Side-chain changes in a minibinder against a four-helix bundle copper-binding protein

The target is a four-helix bundle copper-binding protein from Pseudomonadota.

Target sequence: MSQSSHSEHATQTCIDACNLCHQICLHTAMTHCIETSGKHVKAKHLRLMINCAEICQTTGNFQLTGSHFLPRLYELCAEICEACAAECDEIGDMNDCAVACQKCADRCRQMLGAQQ

Starting binder: NQKELNEALAKDLREAAKKLKKKDPDSKEAKLLAETIEFYAKAYTSKDHKKYFAKARKVLQKYIKELEKQ

Predicted starting complex, target first:
Amino acid sequence: MSQSSHSEHATQTCIDACNLCHQICLHTAMTHCIETSGKHVKAKHLRLMINCAEICQTTGNFQLTGSHFLPRLYELCAEICEACAAECDEIGDMNDCAVACQKCADRCRQMLGAQQ
Amino acid sequence: NQKELNEALAKDLREAAKKLKKKDPDSKEAKLLAETIEFYAKAYTSKDHKKYFAKARKVLQKYIKELEKQ
């Protein structure tokens, strides 16, 4: 009973992190990065930002439906979010995006560990 | 509350597209990017959200391909 309640909270917290990361990545890529130009709009970076936004949205949606594929999705989402956070930090001027990506990755890895 | 966040995001995206079109009105690259942004904005405010996310990705793919040729 209390274990189920904690699992529901952890799941909702991960969903919220996924949704926030999705929105921040897409907003940052389509507004800030495009306007800033230069390193911010290299094909590799834009692709990673959009891939991150998409995997976060998909992971959030799969959690809402209780997908049996979640362990593989959490792993992939965490990897992509970590890569996106690292690249945002390397390029600079994307701190909010980097923080949201790292938080989403951490939540996905926490969910993965809890499922064992 | 998610509806409000989506509407705020869509507003920002529409403003970004408008600014881009004003800055580079004849640029093919700017037109592709503005169209991409506009489809993302529509995705957040339309009941057909999956349709508009797919349209945005398709136009963005064209833009990224153009970038990679340079």

All structures and binding outcomes described here are computational predictions, and none has been measured.

The first design is p.Tyr44Leu/p.Lys50Ala. Binder Tyr44, on helix 2, hydrogen-bonds to target His22 and rests against it and Leu26, while Lys50, on helix 3, has no lasting target contact. Weaker binding is computed for this pair, and the starting binder remains the template, the best design so far. No reliable binding pose emerges, so the loss cannot be traced to either mutation.

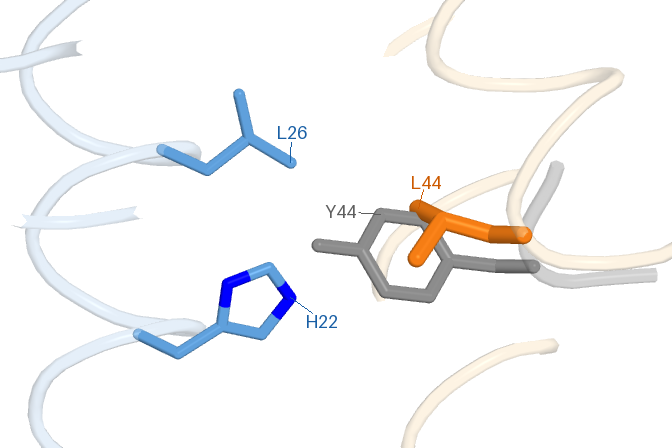
Binder p.Tyr44Leu beside target His22 and Leu26, with the old side chain gray, the new one orange and target residues blue. Each close-up shows one of several predicted models, with close polar atoms joined by dashes; the description keeps to bonds found in a majority of the models.

In p.Leu5Met/p.Leu20Val, both on helix 1, the original Leu5 has no consistent contact and Leu20 lies against target Ile34. Introducing the pair increases predicted affinity, and this design becomes the template. Met5 grazes target Gln23, Val20 only brushes Ile34, and binder Ile37 and Tyr63 lose their contacts with target Ile34 and Leu46, respectively. These contacts do not explain the gain.

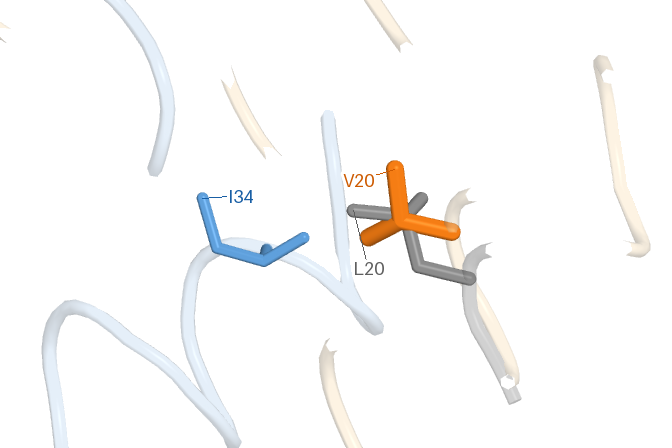
Binder p.Leu20Val beside target Ile34.

The design p.Leu13Gln/p.Glu68Asp alters Leu13 on helix 1, which meets target Leu26 and Met30, and Glu68 on helix 3, which touches target Ala43 and forms a salt bridge with Arg47. Modelled binding is greatly diminished, and the template stands. No dependable pose is found. Glutamine may be too polar for the hydrophobic patch, and the shorter aspartate may reach the arginine poorly.

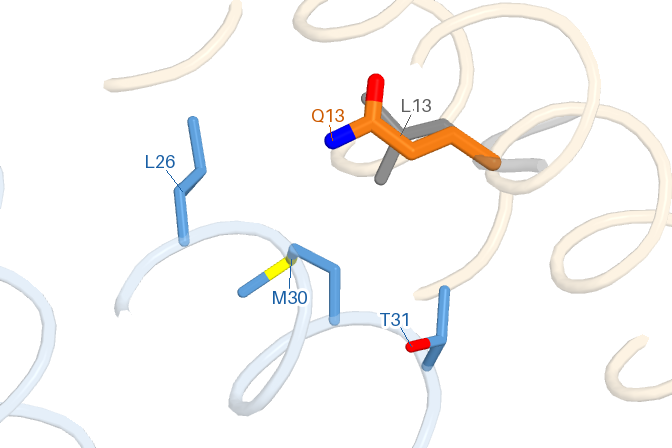
Binder p.Leu13Gln beside target Leu26, Met30 and Thr31.

Next comes p.Leu9Ile/p.Tyr44Leu. Leu9, on helix 1, lies against target Gln23 and His27, and Tyr44 against His22 and Leu26. With these mutations the binder is expected to bind far better, and both enter the template. Ile9 keeps the same partners, whereas Leu44 retains only Leu26. Binder Gln2 gains contact with target Asn19 and a backbone hydrogen bond with Gln23, against which Met5 also settles. Further along, binder Leu13, Ala16 and Lys19 loosen from target Leu26, Thr31 and Glu35, respectively. The gain may reflect better seating of the start of helix 1. The hydrogen bond to His22 appears dispensable, and the first design's loss may have come from p.Lys50Ala or from its different background.

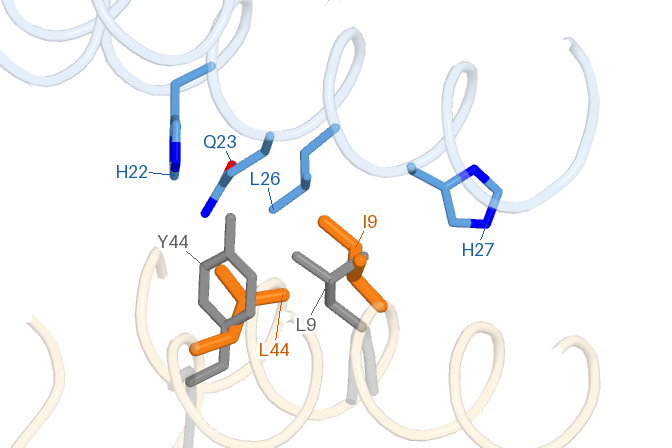
Binder p.Leu9Ile/p.Tyr44Leu beside target His22, Gln23, Leu26 and His27.

In p.Asp12Tyr/p.Ile37Glu, the original Asp12 on helix 1 hydrogen-bonds to target His27, and Ile37 on helix 2 rests on target Met30. This variant is dropped, as it is predicted to bind far worse. Its pose is uncertain. Plausibly, tyrosine cannot reproduce the compact polar contact with histidine, or a charge is costly beside methionine.

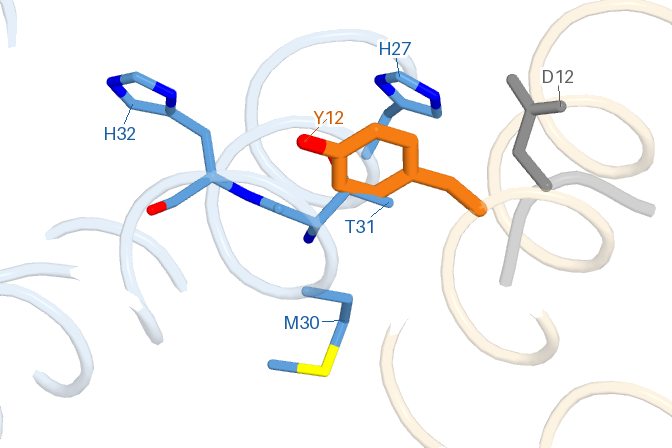
Binder p.Asp12Tyr, laid onto the template's pose, beside target His27, Met30, Thr31 and His32.

The design p.Ile9Arg/p.Ile37Leu/p.Lys62Ala replaces Ile9, which meets target Gln23 and His27, Ile37, which meets Met30, and Lys62 on helix 3, which has no stable contact. Predicted binding moves sharply downward, and the template is retained. Leu37 reaches both Met30 and Ile34, and Ala62 stays clear of the target. Arg9 keeps only His27, however, and binder Gln2 and Met5 lose their hold around target Asn19 and Gln23. A long, charged residue may unseat this end of helix 1.

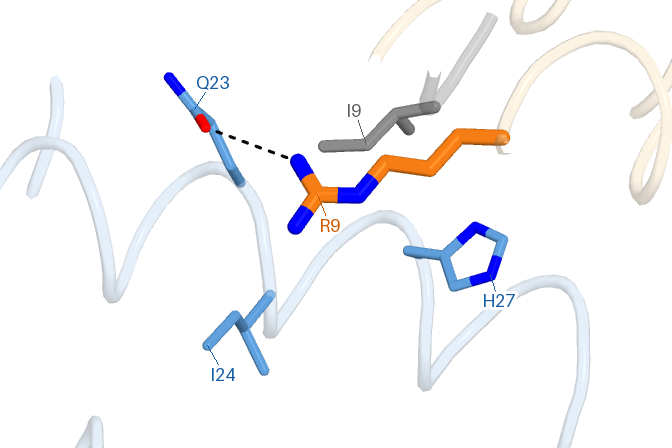
Binder p.Ile9Arg beside target Gln23, Ile24 and His27.

The design p.Ala16Val/p.Ile37Gln/p.Leu60Phe spans all three helices. Ala16 skims target Met30 and Thr31, Ile37 rests on Met30, and Leu60 touches Ile50. Tighter binding is computed, and this becomes the template. Val16 contacts target Thr31, Ile34 and Glu35. Gln37 stays against Met30 and adds a hydrogen bond to its backbone, while Phe60 spreads across Met30, Leu46, Arg47 and Ile50. Binder Lys19 regains its salt bridge with target Glu35, although contacts with target Lys39 and Lys42 disappear. Fuller packing and the new hydrogen bond probably outweigh these losses, but no single mutation can be credited.

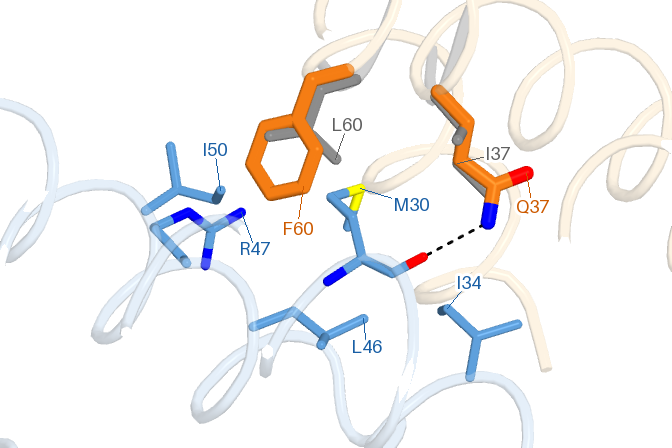
Binder p.Ile37Gln/p.Leu60Phe beside target Met30, Ile34, Leu46, Arg47 and Ile50.

Late in helix 3, p.Ile64Trp/p.Leu67Ile replaces Ile64, which touches target Ala43 and Leu46, and Leu67, which touches Ala43. Introducing them greatly decreases predicted affinity, so neither is kept. Trp64 has the same partners, but Ile67 loses contact, and binder Tyr40, Phe60 and Tyr63 part from target Ile50, Arg47 and Leu46, respectively. The bulky indole may prop the surfaces apart.

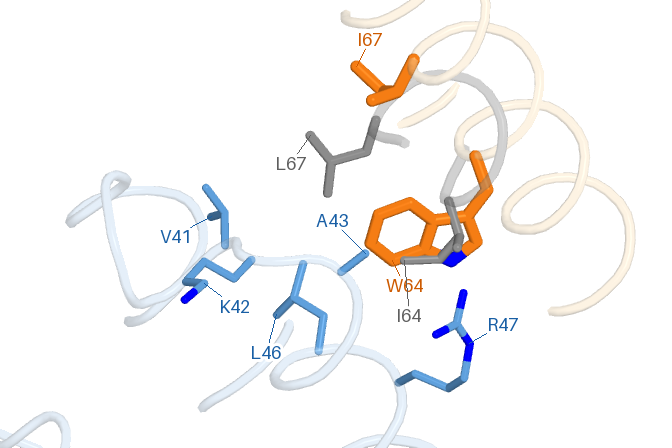
Binder p.Ile64Trp/p.Leu67Ile beside target Val41, Lys42, Ala43, Leu46 and Arg47.

In p.Leu33Arg/p.Arg57Ser/p.Phe60Met, the original Leu33 on helix 2 touches target Ile34, Arg57 on helix 3 forms a salt bridge with target Glu54, and Phe60 covers the patch around Ile50. Modelled binding is much diminished, leaving the template in place. No pose can be trusted. Placing a charge by Ile34, removing the salt bridge and giving up the aromatic ring could each contribute.

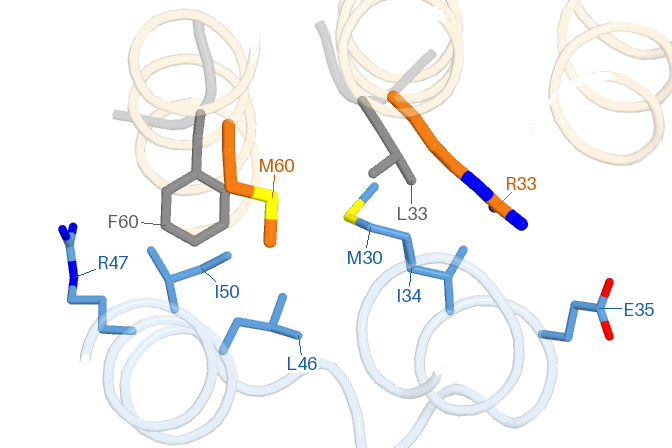
Binder p.Leu33Arg/p.Phe60Met beside target Met30, Ile34, Leu46, Arg47 and Ile50.

The design p.Ile9Arg/p.Arg57Lys/p.Ile64Lys changes the residues facing target Gln23 and His27, Glu54, and Ala43 and Leu46, respectively. If these mutations are made, the binder is expected to bind far worse, and the template holds. The pose is again unresolved. Lys57 conserves the charge, so suspicion falls more on the two isoleucines turned cationic, with Lys64 possibly repelled by target Arg47.

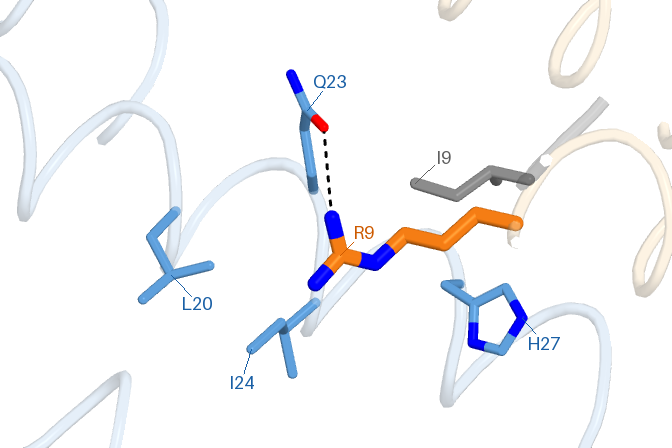
Binder p.Ile9Arg beside target Leu20, Gln23, Ile24 and His27.

In p.Asn6Glu/p.Ile64Met, the original Asn6 on helix 1 hydrogen-bonds to target Gln23, and Ile64 meets Ala43 and Leu46. The variant is predicted to bind worse and is set aside. Glu6 only grazes Gln23, and Met64 exchanges Leu46 for Arg47. Binder Gln2 loses target Asn19 and Gln23, and Tyr63 loses Leu46, suggesting that both ends of the interface loosen.

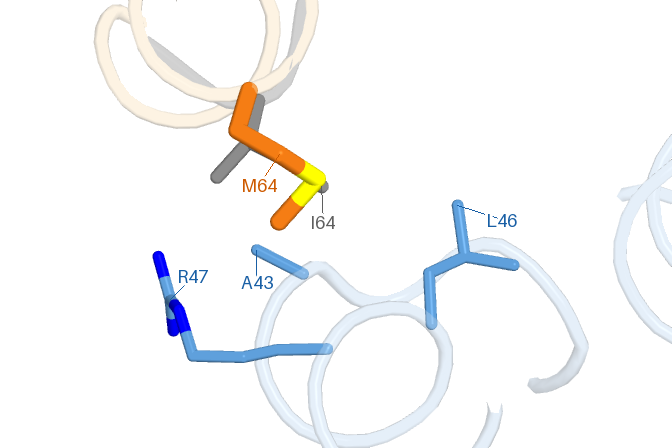
Binder p.Ile64Met beside target Ala43, Leu46 and Arg47.

The design p.Asn6Ser/p.Phe53His/p.Glu68Trp alters Asn6, bonded to target Gln23, Phe53 on helix 3, resting on target Gln57, and Glu68, which touches Ala43 and pairs with Arg47. The predicted direction is steeply downward, and the template is unchanged. Ser6 preserves the hydrogen bond, but His53 scarcely reaches Gln57, and Trp68 touches Ala43 and Arg47 without pairing charges. The missing salt bridge and the thinner packing are both plausible causes.

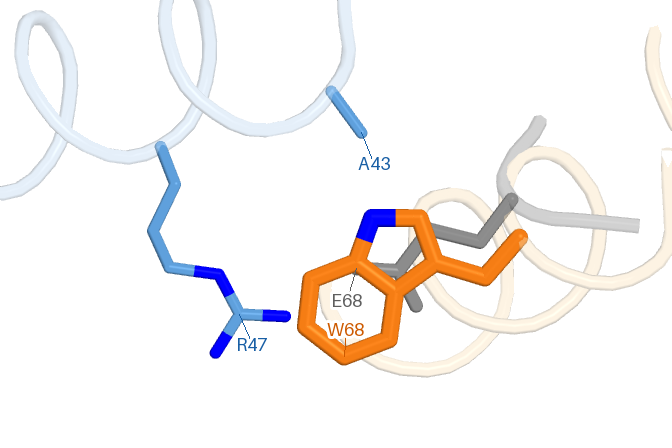
Binder p.Glu68Trp beside target Ala43 and Arg47.

In p.Val20Leu/p.Leu44Lys, the template's Val20 brushes target Ile34 and its Leu44 lies on Leu26. Weaker binding is computed, and the mutations are discarded. The restored binder Leu20 still only brushes Ile34. Lys44 hydrogen-bonds to target His22 but abandons Leu26, while binder Gln2 and Met5 lose contacts at the start of helix 1. New contacts from binder Leu33 to Met30 and Phe53 to His22 apparently do not compensate.

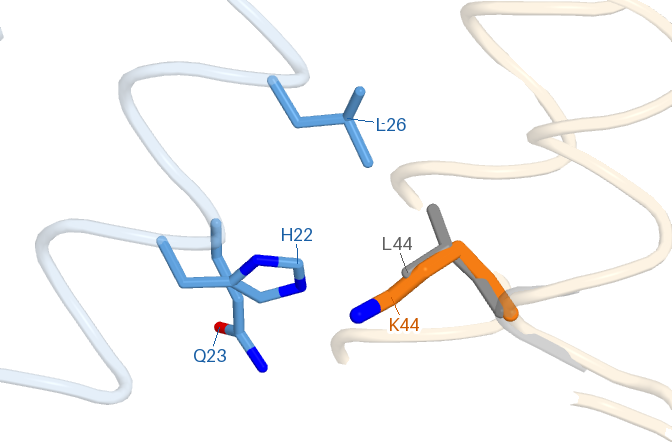
Binder p.Leu44Lys beside target His22, Gln23 and Leu26.

The design p.Ile9Tyr/p.Gln37His replaces Ile9, against target Gln23 and His27, and Gln37, bonded to the Met30 backbone. Introducing the pair markedly decreases predicted affinity, and the template stays. Both new residues keep the old contacts, including the hydrogen bond. Binder Phe53 gains target His22, while Leu13 loses Thr31 and Tyr63 loses Leu46. The rings may fit less snugly, but these modest shifts hardly explain so large a loss.

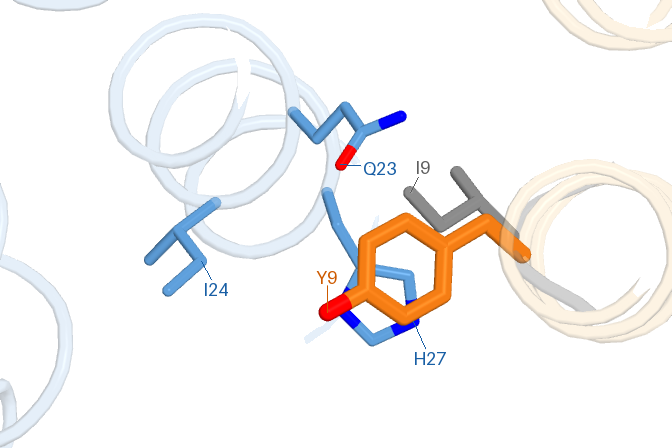
Binder p.Ile9Tyr beside target Gln23, Ile24 and His27.

In p.Met5Val/p.Phe53Leu/p.Phe60Leu, the original Met5 touches target Leu20 and Gln23, Phe53 touches Gln57, and Phe60 spans Met30, Leu46, Arg47 and Ile50. Modelled binding is strongly diminished, so the design is not carried forward. Val5 and Leu53 merely skim Gln23 and Gln57, respectively, and Leu60 keeps only Ile50. Binder Asn6 also loses its hydrogen bond. The smaller side chains probably leave the interface underfilled.

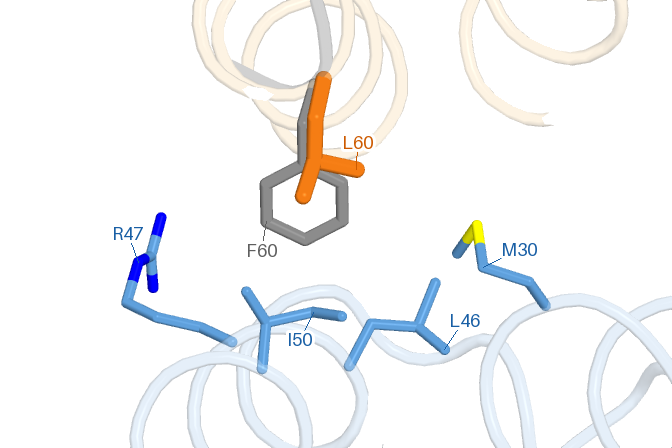
Binder p.Phe60Leu beside target Met30, Leu46, Arg47 and Ile50.

The design p.Gln2His/p.Gln37Tyr replaces Gln2, which engages target Asn19 and Gln23, and Gln37, which engages Met30. With these mutations the binder is expected to bind far worse, and the template is kept. No credible pose is obtained. Tyrosine may be too large beside Met30, although an effect of binder His2 cannot be excluded.

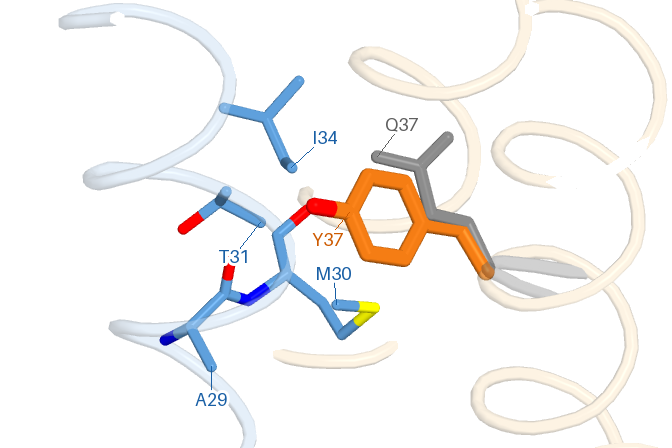
Binder p.Gln37Tyr, laid onto the template's pose, beside target Ala29, Met30, Thr31 and Ile34.

On helix 3, p.Phe53Lys/p.Tyr63Leu/p.Leu67Gly changes residues that touch target Gln57, Leu46 and Ala43, respectively. The variant is predicted to bind far worse and is dropped. Lys53 contacts target Glu54 and hydrogen-bonds to Gln57, but Leu63 and Gly67 no longer hold the target, and binder Leu13 loses Thr31. Lost packing probably outweighs the polar gain, and glycine may also destabilize the helix.

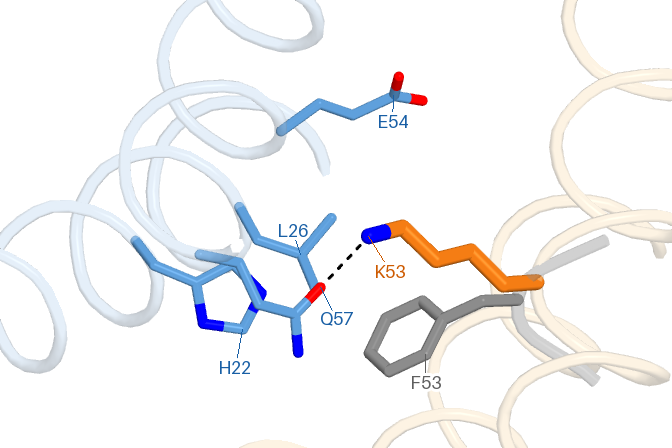
Binder p.Phe53Lys beside target His22, Leu26, Glu54 and Gln57.

The best design overall is therefore the last template, p.Leu5Met/p.Leu9Ile/p.Ala16Val/p.Leu20Val/p.Ile37Gln/p.Tyr44Leu/p.Leu60Phe. Its interface is confidently modelled, and it is predicted to bind far better than the starting binder.

Final binder: NQKEMNEAIAKDLREVAKKVKKKDPDSKEAKLLAETQEFYAKALTSKDHKKYFAKARKVFQKYIKELEKQ

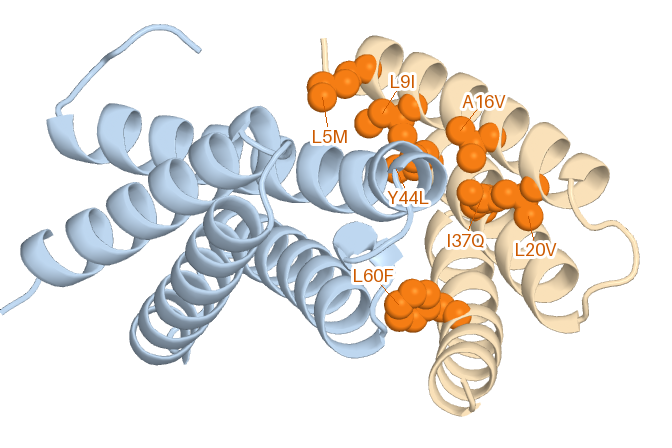
The final complex, with the target pale blue, the binder pale orange and the side chains that differ from the start as orange spheres.

Because every design combines mutations, preferences at single positions remain inferences. The predictions favor covering the target's hydrophobic stretch of Leu26, Met30, Ile34, Leu46 and Ile50 with a broad aromatic ring at binder position 60, tyrosines at 40 and 63, and leucines at 13, 33 and 44. Binder Val16 fills the space by target Thr31, Ile34 and Glu35, and the neutral Gln37 bonds to the Met30 backbone. At one end, the predictions favor binder Gln2, Met5, Asn6 and a compact, branched Ile9 gathered around target Gln23. At the other, they favor binder Ile64 and Leu67 against target Ala43.

Around this packing, the favored design keeps Phe53 against target Gln57, a hydrogen bond from Asp12 to target His27, and salt bridges from binder Lys19, Arg57 and Glu68 to target Glu35, Glu54 and Arg47, respectively. The predictions argue against charges at binder positions 9, 33, 37, 44 and 64, rings at 9, 37 and 64, and smaller side chains at 5, 53, 60, 63 and 67. They also disfavor trading hydrophobic packing for a new hydrogen bond.